Substitutions in an antibody Fv against an OmpA-like domain

The starting design is an antibody Fv that lays its long CDR-H3 along a strand of the target, an OmpA-like domain-containing protein from Pseudomonadota. All structures and binding changes here are computed predictions, not laboratory measurements.

Target: MTPTGRTRIDNTLAELKSSGIRLRSISIVGHTDPIGSLEFNQRLSVARANSVRDYLVAQGVPANIIQTEGRGPSELKVTEADCRAQGKAKNRTALIACYEPNRRVDIRAAGEQGG

Starting design: VH: QVQLVQSGAEVKKPGSSVKVSCKASGGISRFYGIGWVRQAPGQGLEWVGSVLLSDGTANYARKFQGRVTITADKSSNIAYMELTSLRFEDTAVYYCARLPPVIEITIFYPPPGAIGVWGQGTTVTVSS VL: QSALTQPPSASGSPGQSVTISCTGTYNDVGYLDFVSWYQQHAGKVPKLMIFEGNQRASGVPDRFSGSKSGNTASLTVSGLQAEDEADYYCSSFDIILEGDVFGGGTKLTVL

Predicted complex (target, then binder):
């Protein structure tokens, strides 16, 4: 997991603690851009989601409230058509850069007020 | 302690609009949302919609889609519900409520793959 | 210790074929088909030769080819020429480390 990703998680966990919010459930969904095979991207998306889960567990989050899933490139934020319309599909390098919003892990958690 | 303080009563004509405010005095974490529920005289509770304080994302019940706008000003911890094209059947008490907290984080990744472009290199020598 | 194992050296005569192996694990070579091969002449920056297992980079002759079987990737150089004498490195994405890992390099000598 990237250093920026670790920092975002650490800051959020600290803010949750100071706010008295306890996590009840966590959904972690990995995503890829559409470059490469579907099988490769499915496996990569799962690996991304699991790496985030492992980090949360290492930070003290109970594993039993965490669910992970990989969705490969099935839920693109930016399509090839979007990139082409913006003039960002001239070559493979430009397209890979345009696809950055797709290469992500989405973490959604439900909390409750402690105390 | 968090308290939700709403704007005062309003009297409106059919076809006009109303905007009700809801302030979370005492502070409220950005992880919470504000929901809106109404109750017509002698009737049960009816969900109108909600807004997340973190990013202003709103959700509307289908019955109100196209007539309601729910917003939040996270700098002031105030949420607003605006209902347009008012009808006589919109006569109700409109409540705001603090929703359970929701946390959303997105982490971005570089592309996996080969290095096609290299710098010339920088020699670093470490000596005593 | 390198994460991917390469033979330290390989050699061949002009016109022959040589194959350089790159052995890893399921998590780096076996799981993803993303092995890359780099050529580095003495004193020069690395040059990408093969990517995504078997794709030739722009301007790379077709006598360079990549393949994979299980946890072992291979670079084959056919029709060996004197200018092929260089160090060759493999790399792959490791799904556990979430980053690239490299082989220790293979010095290819043209006899």
């Amino acid at each position: 997991m990237t250093p920026t990703g670790r920092t975002r998680i650490d800051n959020t966990l600290a803010e949750l603690k100071s706010s008295g919010i306890r996590l009840r459930s966590i959904s972690i969904v990995g995503h890829t851009d559409p470059i490469g095979s579907l099988e490769f991207n499915q496996r990569l998306s799962v690996a991304r989601a699991n790496s985030v889960r492992d980090y949360l567990v290492a930070q003290g989050v109970p594993a039993n409230i965490i669910q992970t899933e990989g969705r490969g490139p099935s839920e693109l934020k930016v399509t090839e058509a979007d990139c082409r319309a913006q003039g960002k599909a001239k070559n493979r390098t430009a397209l890979i850069a345009c696809y950055e919003p797709n290469r992500r892990v989405d973490i959604r958690a439900a909390g409750e007020q402690g105390g | 302690q968090v308290q939700l303080v709403q704007s005062g009563a309003e009297v409106k004509k059919p076809g006009s609009s109303v905007k009700v405010s809801c302030k979370a005095s005492g502070g409220i974490s950005r992880f919470y949302g504000i929901g809106w529920v109404r109750q017509a005289p002698g009737q049960g509770l009816e969900w109108v919609g909600s807004v997340l304080l973190s990013d202003g994302t709103a959700n509307y019940a289908r019955k109100f889609q196209g007539r309601v706008t729910i917003t939040a000003d996270k700098s002031s911890n105030i949420a607003y519900m605006e209902l347009t094209s008012l009808r006589f059947e919109d006569t109700a008490v409109y409540y705001c409520a603090r929703l359970p907290p929701v946390i959303e984080i997105t982490i971005f990744y570089p592309p996996p793959g080969a290095i096609g472009v290299w710098g010339q290199g920088t020699t670093v020598t470490v000596s005593s | 210790q390198s994460a991917l194992t390469q033979p330290p050296s390989a050699s061949g005569s002009p016109g022959q074929s040589v194959t350089i192996s790159c052995t890893g694990t399921y998590n780096d070579v076996g799981y993803l088909d993303f092995v890359s091969w780099y050529q580095q002449h003495a004193g020069k920056v690395p040059k990408l030769m093969i990517f995504e297992g078997n794709q030739r980079a722009s301007g790379v002759p077709d006598r360079f080819s990549g393949s994979k079987s299980g946890n072992t990737a291979s670079l084959t150089v056919s029709g060996l020429q004197a200018e092929d004498e260089a160090d060759y490195y493999c790399s792959s994405f490791d799904i556990i480390l979430e980053g690239d890992v490299f082989g220790g390099g293979t010095k290819l000598t043209v006899l």

Numbering is sequential along each chain. Heavy-chain residues 101, 103, 105, 107 and 109 form backbone hydrogen bonds with target Gly111, Ala109, Ile107, Val105 and Arg103, like an added sheet strand. The light chain rests against the target helix around Phe40.

The first mutant is heavy-chain p.Tyr109Gln + p.Pro110Trp. Tyr109 lies against target Arg48, Arg103, Arg104 and Val105, while Pro110 only grazes the target. Predicted affinity is far lower than for the reference, meaning the best design so far. No reliable pose emerges. Lost aromatic packing or lost proline rigidity could be responsible.

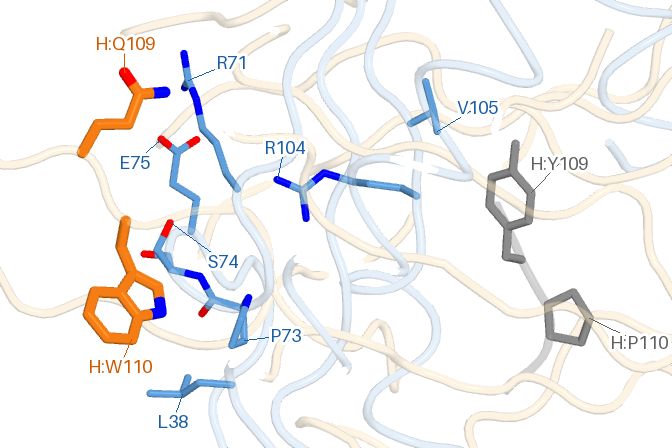
Heavy-chain p.Tyr109Gln + p.Pro110Trp overlaid on the reference pose near target Arg104 and Val105, with old side chains gray, new ones orange and target residues blue. The close-ups each come from a single predicted structure, whose polar contacts are dashed; the text follows the consensus of the predictions, so the two can differ.

Next is heavy-chain p.Tyr32Leu + p.Tyr109Asn. Tyr32 touches target Ile21 and hydrogen-bonds to Gln113. This mutant also scores far below the reference and cannot be placed reliably. Replacing Tyr109 is the shared feature, which suggests that its ring matters.

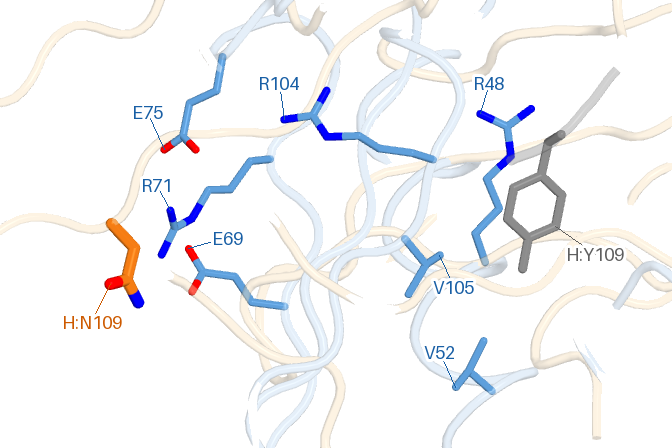
Heavy-chain p.Tyr109Asn overlaid on the reference pose near target Arg48, Arg104 and Val105.

Heavy-chain p.Phe31Tyr + p.Ile105Thr changes two neighbors of target Thr12. Phe31 also meets target Glu15, Leu16 and Ile21, and Ile105 meets target Ile107. The pair is predicted to destabilize the complex greatly, leaving its geometry uncertain. Both add hydroxyls to a largely nonpolar patch, where burying them may be costly.

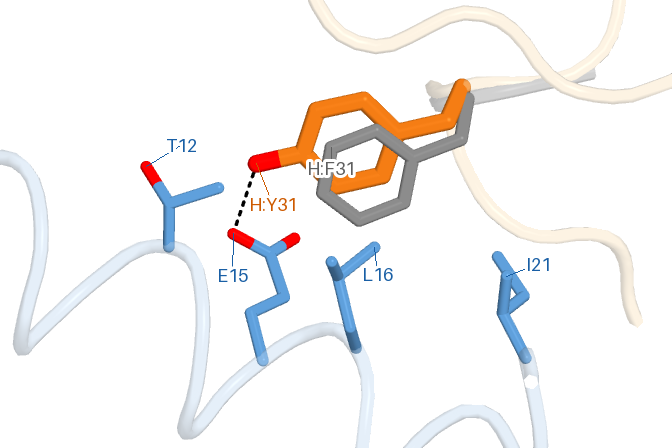
Heavy-chain p.Phe31Tyr beside target Thr12, Glu15, Leu16 and Ile21.

Heavy-chain p.Phe31Leu + p.Ile103Tyr alters the same patch, where Ile103 contacts target Leu16, Leu23 and Ala109. It is a far poorer predicted binder, again without a dependable pose. Leucine may underfill one site, or tyrosine may crowd the other.

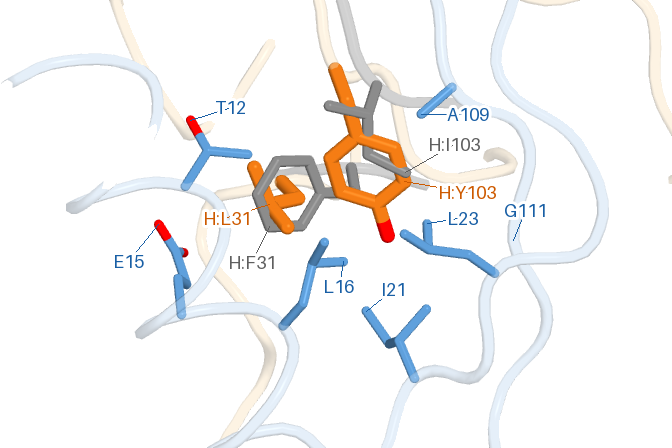
Heavy-chain p.Phe31Leu + p.Ile103Tyr with target Leu16, Ile21, Leu23 and Ala109.

In heavy-chain p.Phe108Tyr + p.Ala114Arg, the outgoing phenylalanine rests on target Pro101 and Arg104, and the alanine has no consistent contact. Predicted affinity is higher, so this becomes the reference. Tyr108 keeps both partners, while Arg114 sits near target Arg92, a like charge. These contacts do not explain the gain.

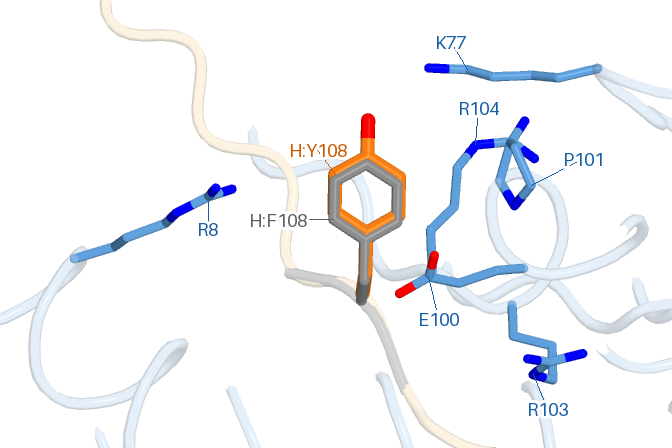
Heavy-chain p.Phe108Tyr near target Glu100, Pro101 and Arg104.

Heavy-chain p.Arg30Glu + p.Pro110Tyr replaces an arginine salt-bridged to target Glu15, along with the lightly contacting proline. It scores far below the reference, with no trustworthy placement. Glutamate would plausibly repel target Glu15, although losing the proline could also disturb the loop.

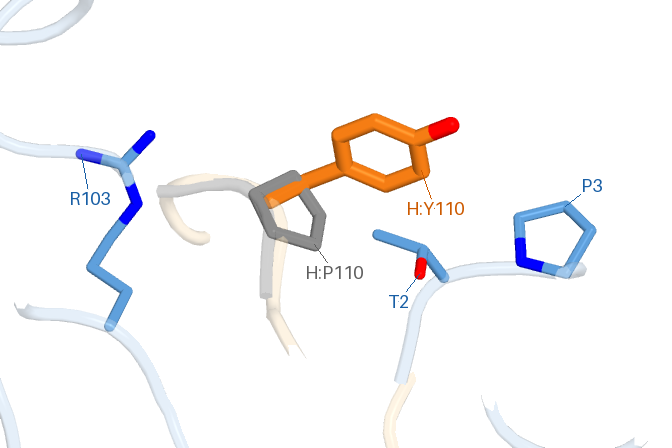
Heavy-chain p.Pro110Tyr with target Thr2, Pro3 and Arg103.

Heavy-chain p.Tyr108Ile + p.Pro111Ala exchanges the ring on target Pro101 and Arg104 and a proline against target Ile96 and Arg103. Predicted affinity is lower. The pose shifts, with Ile108 now meeting target Arg108 and Ala111 finding no steady partner. The old pair probably helps hold the loop in position.

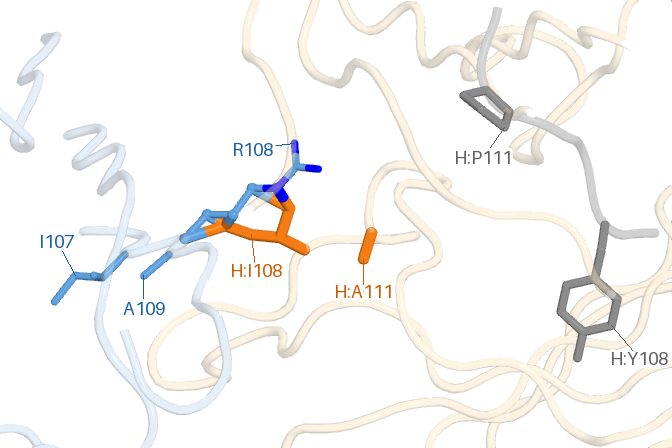
Heavy-chain p.Tyr108Ile + p.Pro111Ala near target Ile107, Arg108 and Ala109, with the old binder overlaid on the new pose.

Another mutant combines heavy-chain p.Arg98Ser + p.Pro100Leu + p.Ile107Tyr with light-chain p.Phe93Leu. Ile107 nestles against target Met1, Gly5 and Ile9, while the others only brush the target. This is a much poorer predicted binder with no settled pose. Crowding by tyrosine is one plausible cause.

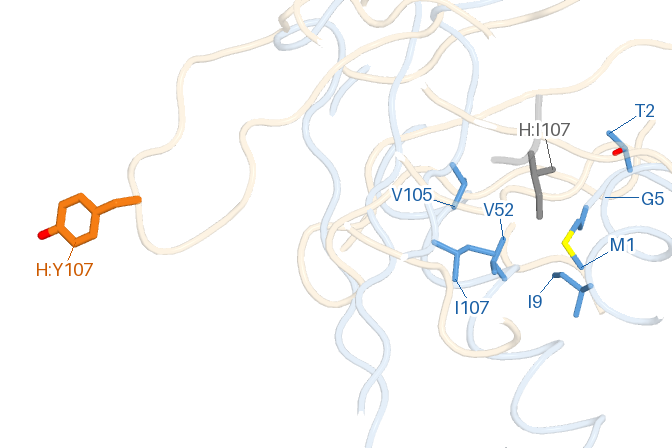
Heavy-chain p.Ile107Tyr overlaid on the reference pose among target Met1, Gly5 and Ile9.

Light-chain p.Gly30Pro + p.Gly99Thr replaces a glycine that skims target Arg43 and another with no regular contact. It is predicted to stabilize the complex, and both substitutions carry forward. Neither new residue holds a target contact, but light-chain Asp33 gains hydrogen bonds to target Ser37. Light-chain Tyr31 gains packing against target Phe40 while losing backbone-mediated bonds with Arg43. Replacing flexible glycines may reshape the loops.

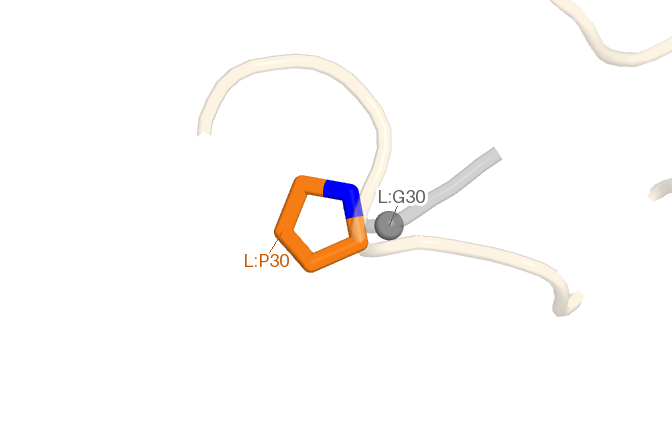
Light-chain p.Gly30Pro, with the old binder overlaid on the new pose and no target residue close enough to draw.

Heavy-chain p.Arg30Lys + p.Phe31Val + p.Pro101Gln + p.Ile107Ser changes three contact residues already described, plus the proline lying on target Ile21, Gly111 and Glu112. Predicted affinity is far lower, and the pose is unresolved. Smaller or more polar side chains probably give up nonpolar packing, but no single substitution can be blamed.

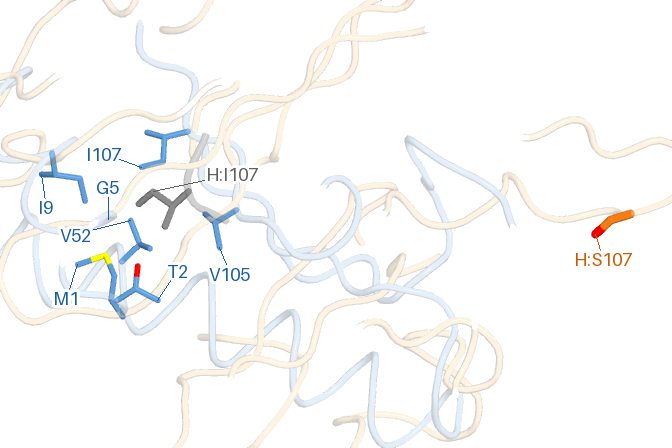
Heavy-chain p.Ile107Ser overlaid on the reference pose near target Met1, Gly5 and Ile9.

Now take heavy-chain p.Tyr32Asn + p.Leu52Ser with light-chain p.Tyr31Asp + p.Ile96Thr. Only the tyrosines have steady contacts, heavy-chain Tyr32 with target Ile21 and Gln113, and light-chain Tyr31 with target Glu39, Phe40 and Arg43. Predicted affinity is about unchanged, so the reference stays. Asp31 merely grazes target Phe40, but Asn32 keeps the Gln113 hydrogen bond, and heavy-chain Arg98 engages target Gln113 and Gly114. Gains and losses may cancel.

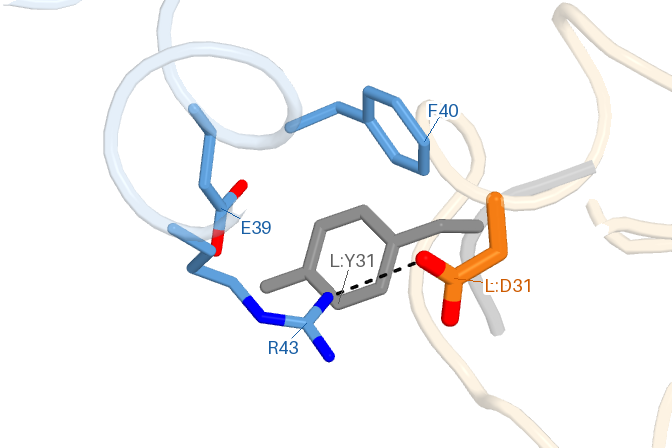
Light-chain p.Tyr31Asp beside target Glu39, Phe40 and Arg43.

Light-chain p.Gly53Val + p.Asp100Asn involves two residues without lasting target contacts. It scores about level with the reference and is not kept. The replacements make no steady contact either, which probably explains the indifference.

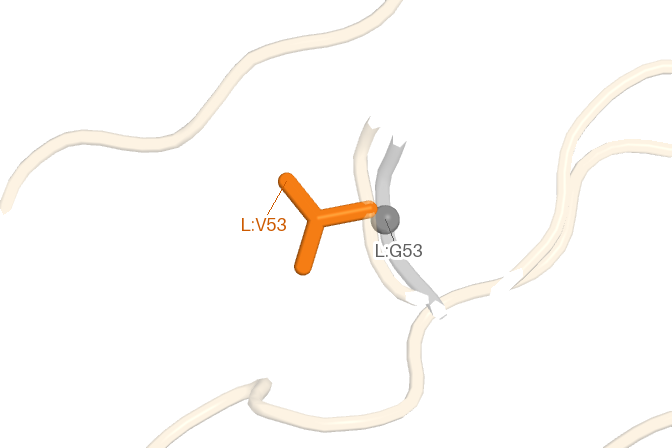
Light-chain p.Gly53Val, with no target residue near enough to show.

Heavy-chain p.Arg114Leu comes with light-chain p.Phe34Tyr. In the reference, Arg114 now hydrogen-bonds to target Thr93, and Phe34 sits against target Ile35, Gly36 and Phe40. The mutant is a poorer predicted binder. Neither replacement keeps a steady contact. Leucine cannot supply that hydrogen bond, and the added hydroxyl may fit badly in a nonpolar site.

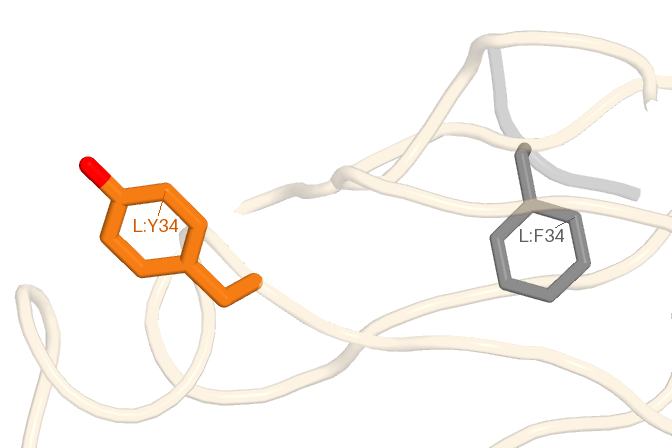
Light-chain p.Phe34Tyr, with the old binder overlaid on the new pose and no target residue within drawing range.

Heavy-chain p.Ile103Leu + p.Pro110Ile revisits the isoleucine on target Leu16, Leu23 and Ala109, and the proline that grazes the target. It scores far below the reference. Leu103 keeps its backbone bond but trades target Leu23 for Thr12, and Ile110 makes only glancing contact. Such modest changes hardly explain the drop, so side-chain branching or loop rigidity may matter.

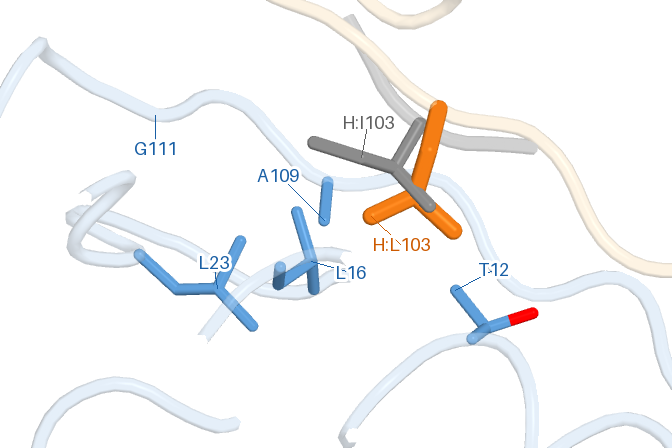
Heavy-chain p.Ile103Leu among target Thr12, Leu16, Leu23 and Ala109.

Heavy-chain p.Tyr32Asn + p.Leu52Lys + p.Ser54Ile is paired with light-chain p.Ile96Thr. Only Tyr32 consistently touches the target, at Ile21 and Gln113. Predicted affinity is higher, making this the reference. Asn32 bonds to target Gln113, heavy-chain Arg98 and Pro101 pack against that glutamine, and Arg98 bonds to the target Gly114 backbone, although heavy-chain Phe31 and Ile103 lose some packing. The smaller asparagine may let the target's tail approach. Unlike the earlier Asn32 mutant, this one retains light-chain Tyr31, but the differences at heavy-chain 52 and 54 could also contribute.

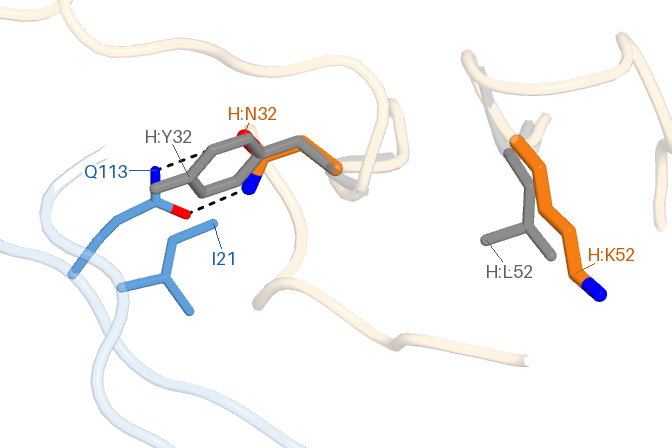
Heavy-chain p.Tyr32Asn + p.Leu52Lys with target Ile21 and Gln113.

Heavy-chain p.Tyr109Gly with light-chain p.Phe34Leu replaces the rings lying against target Arg48 and Phe40, respectively. The combination is predicted to destabilize the complex severely. Gly109 retains a backbone bond to target Arg103 but none of the packing, and Leu34 has no steady contact. Backbone pairing alone seems insufficient, though the two effects cannot be separated.

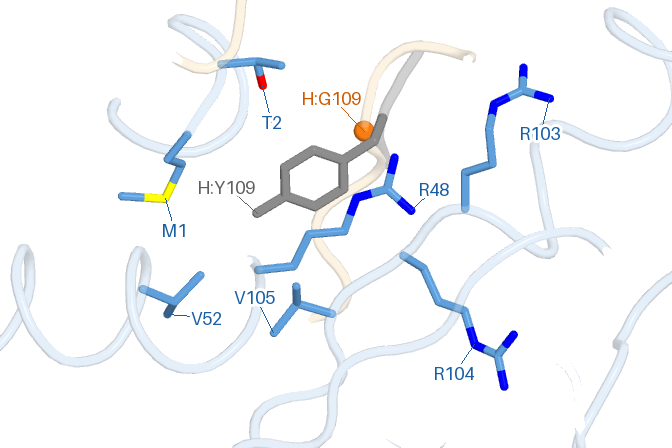
Heavy-chain p.Tyr109Gly near target Arg48, Arg103, Arg104 and Val105.

The best design overall carries heavy-chain p.Tyr32Asn + p.Leu52Lys + p.Ser54Ile + p.Phe108Tyr + p.Ala114Arg and light-chain p.Gly30Pro + p.Ile96Thr + p.Gly99Thr. It is a far better predicted binder than the start, with moderate confidence in the modelled interface.

Final design: VH: QVQLVQSGAEVKKPGSSVKVSCKASGGISRFNGIGWVRQAPGQGLEWVGSVKLIDGTANYARKFQGRVTITADKSSNIAYMELTSLRFEDTAVYYCARLPPVIEITIYYPPPGRIGVWGQGTTVTVSS VL: QSALTQPPSASGSPGQSVTISCTGTYNDVPYLDFVSWYQQHAGKVPKLMIFEGNQRASGVPDRFSGSKSGNTASLTVSGLQAEDEADYYCSSFDITLETDVFGGGTKLTVL

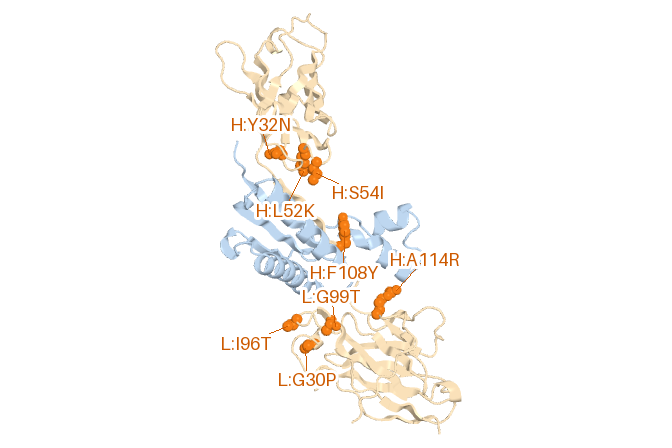
The whole final complex, with the target pale blue, the binder pale orange and side chains that differ from the start as orange spheres.

For this target, the predictions favor a CDR-H3 that pairs with the exposed strand and packs closely around it. On the heavy chain, that means isoleucines at 103, 105 and 107, aromatic rings at 31, 108 and 109, and prolines at 101, 110 and 111. Heavy-chain Arg30 and Glu104 complement target Glu15 and Arg108, while heavy-chain Asn32 and Arg98 hydrogen-bond to the target's tail. Light-chain Tyr31 and Phe34 cover target Phe40, with light-chain Asp33 bonding to target Ser37.

Because the substitutions come in groups, each individual preference is an inference. With that limit, the predictions argue against enlarging those isoleucines or making them polar, reversing the charge at heavy-chain 30, or replacing heavy-chain Phe31, Tyr109 or Pro110 or light-chain Phe34. They favor keeping the chemistry of this core and varying the residues around its edge.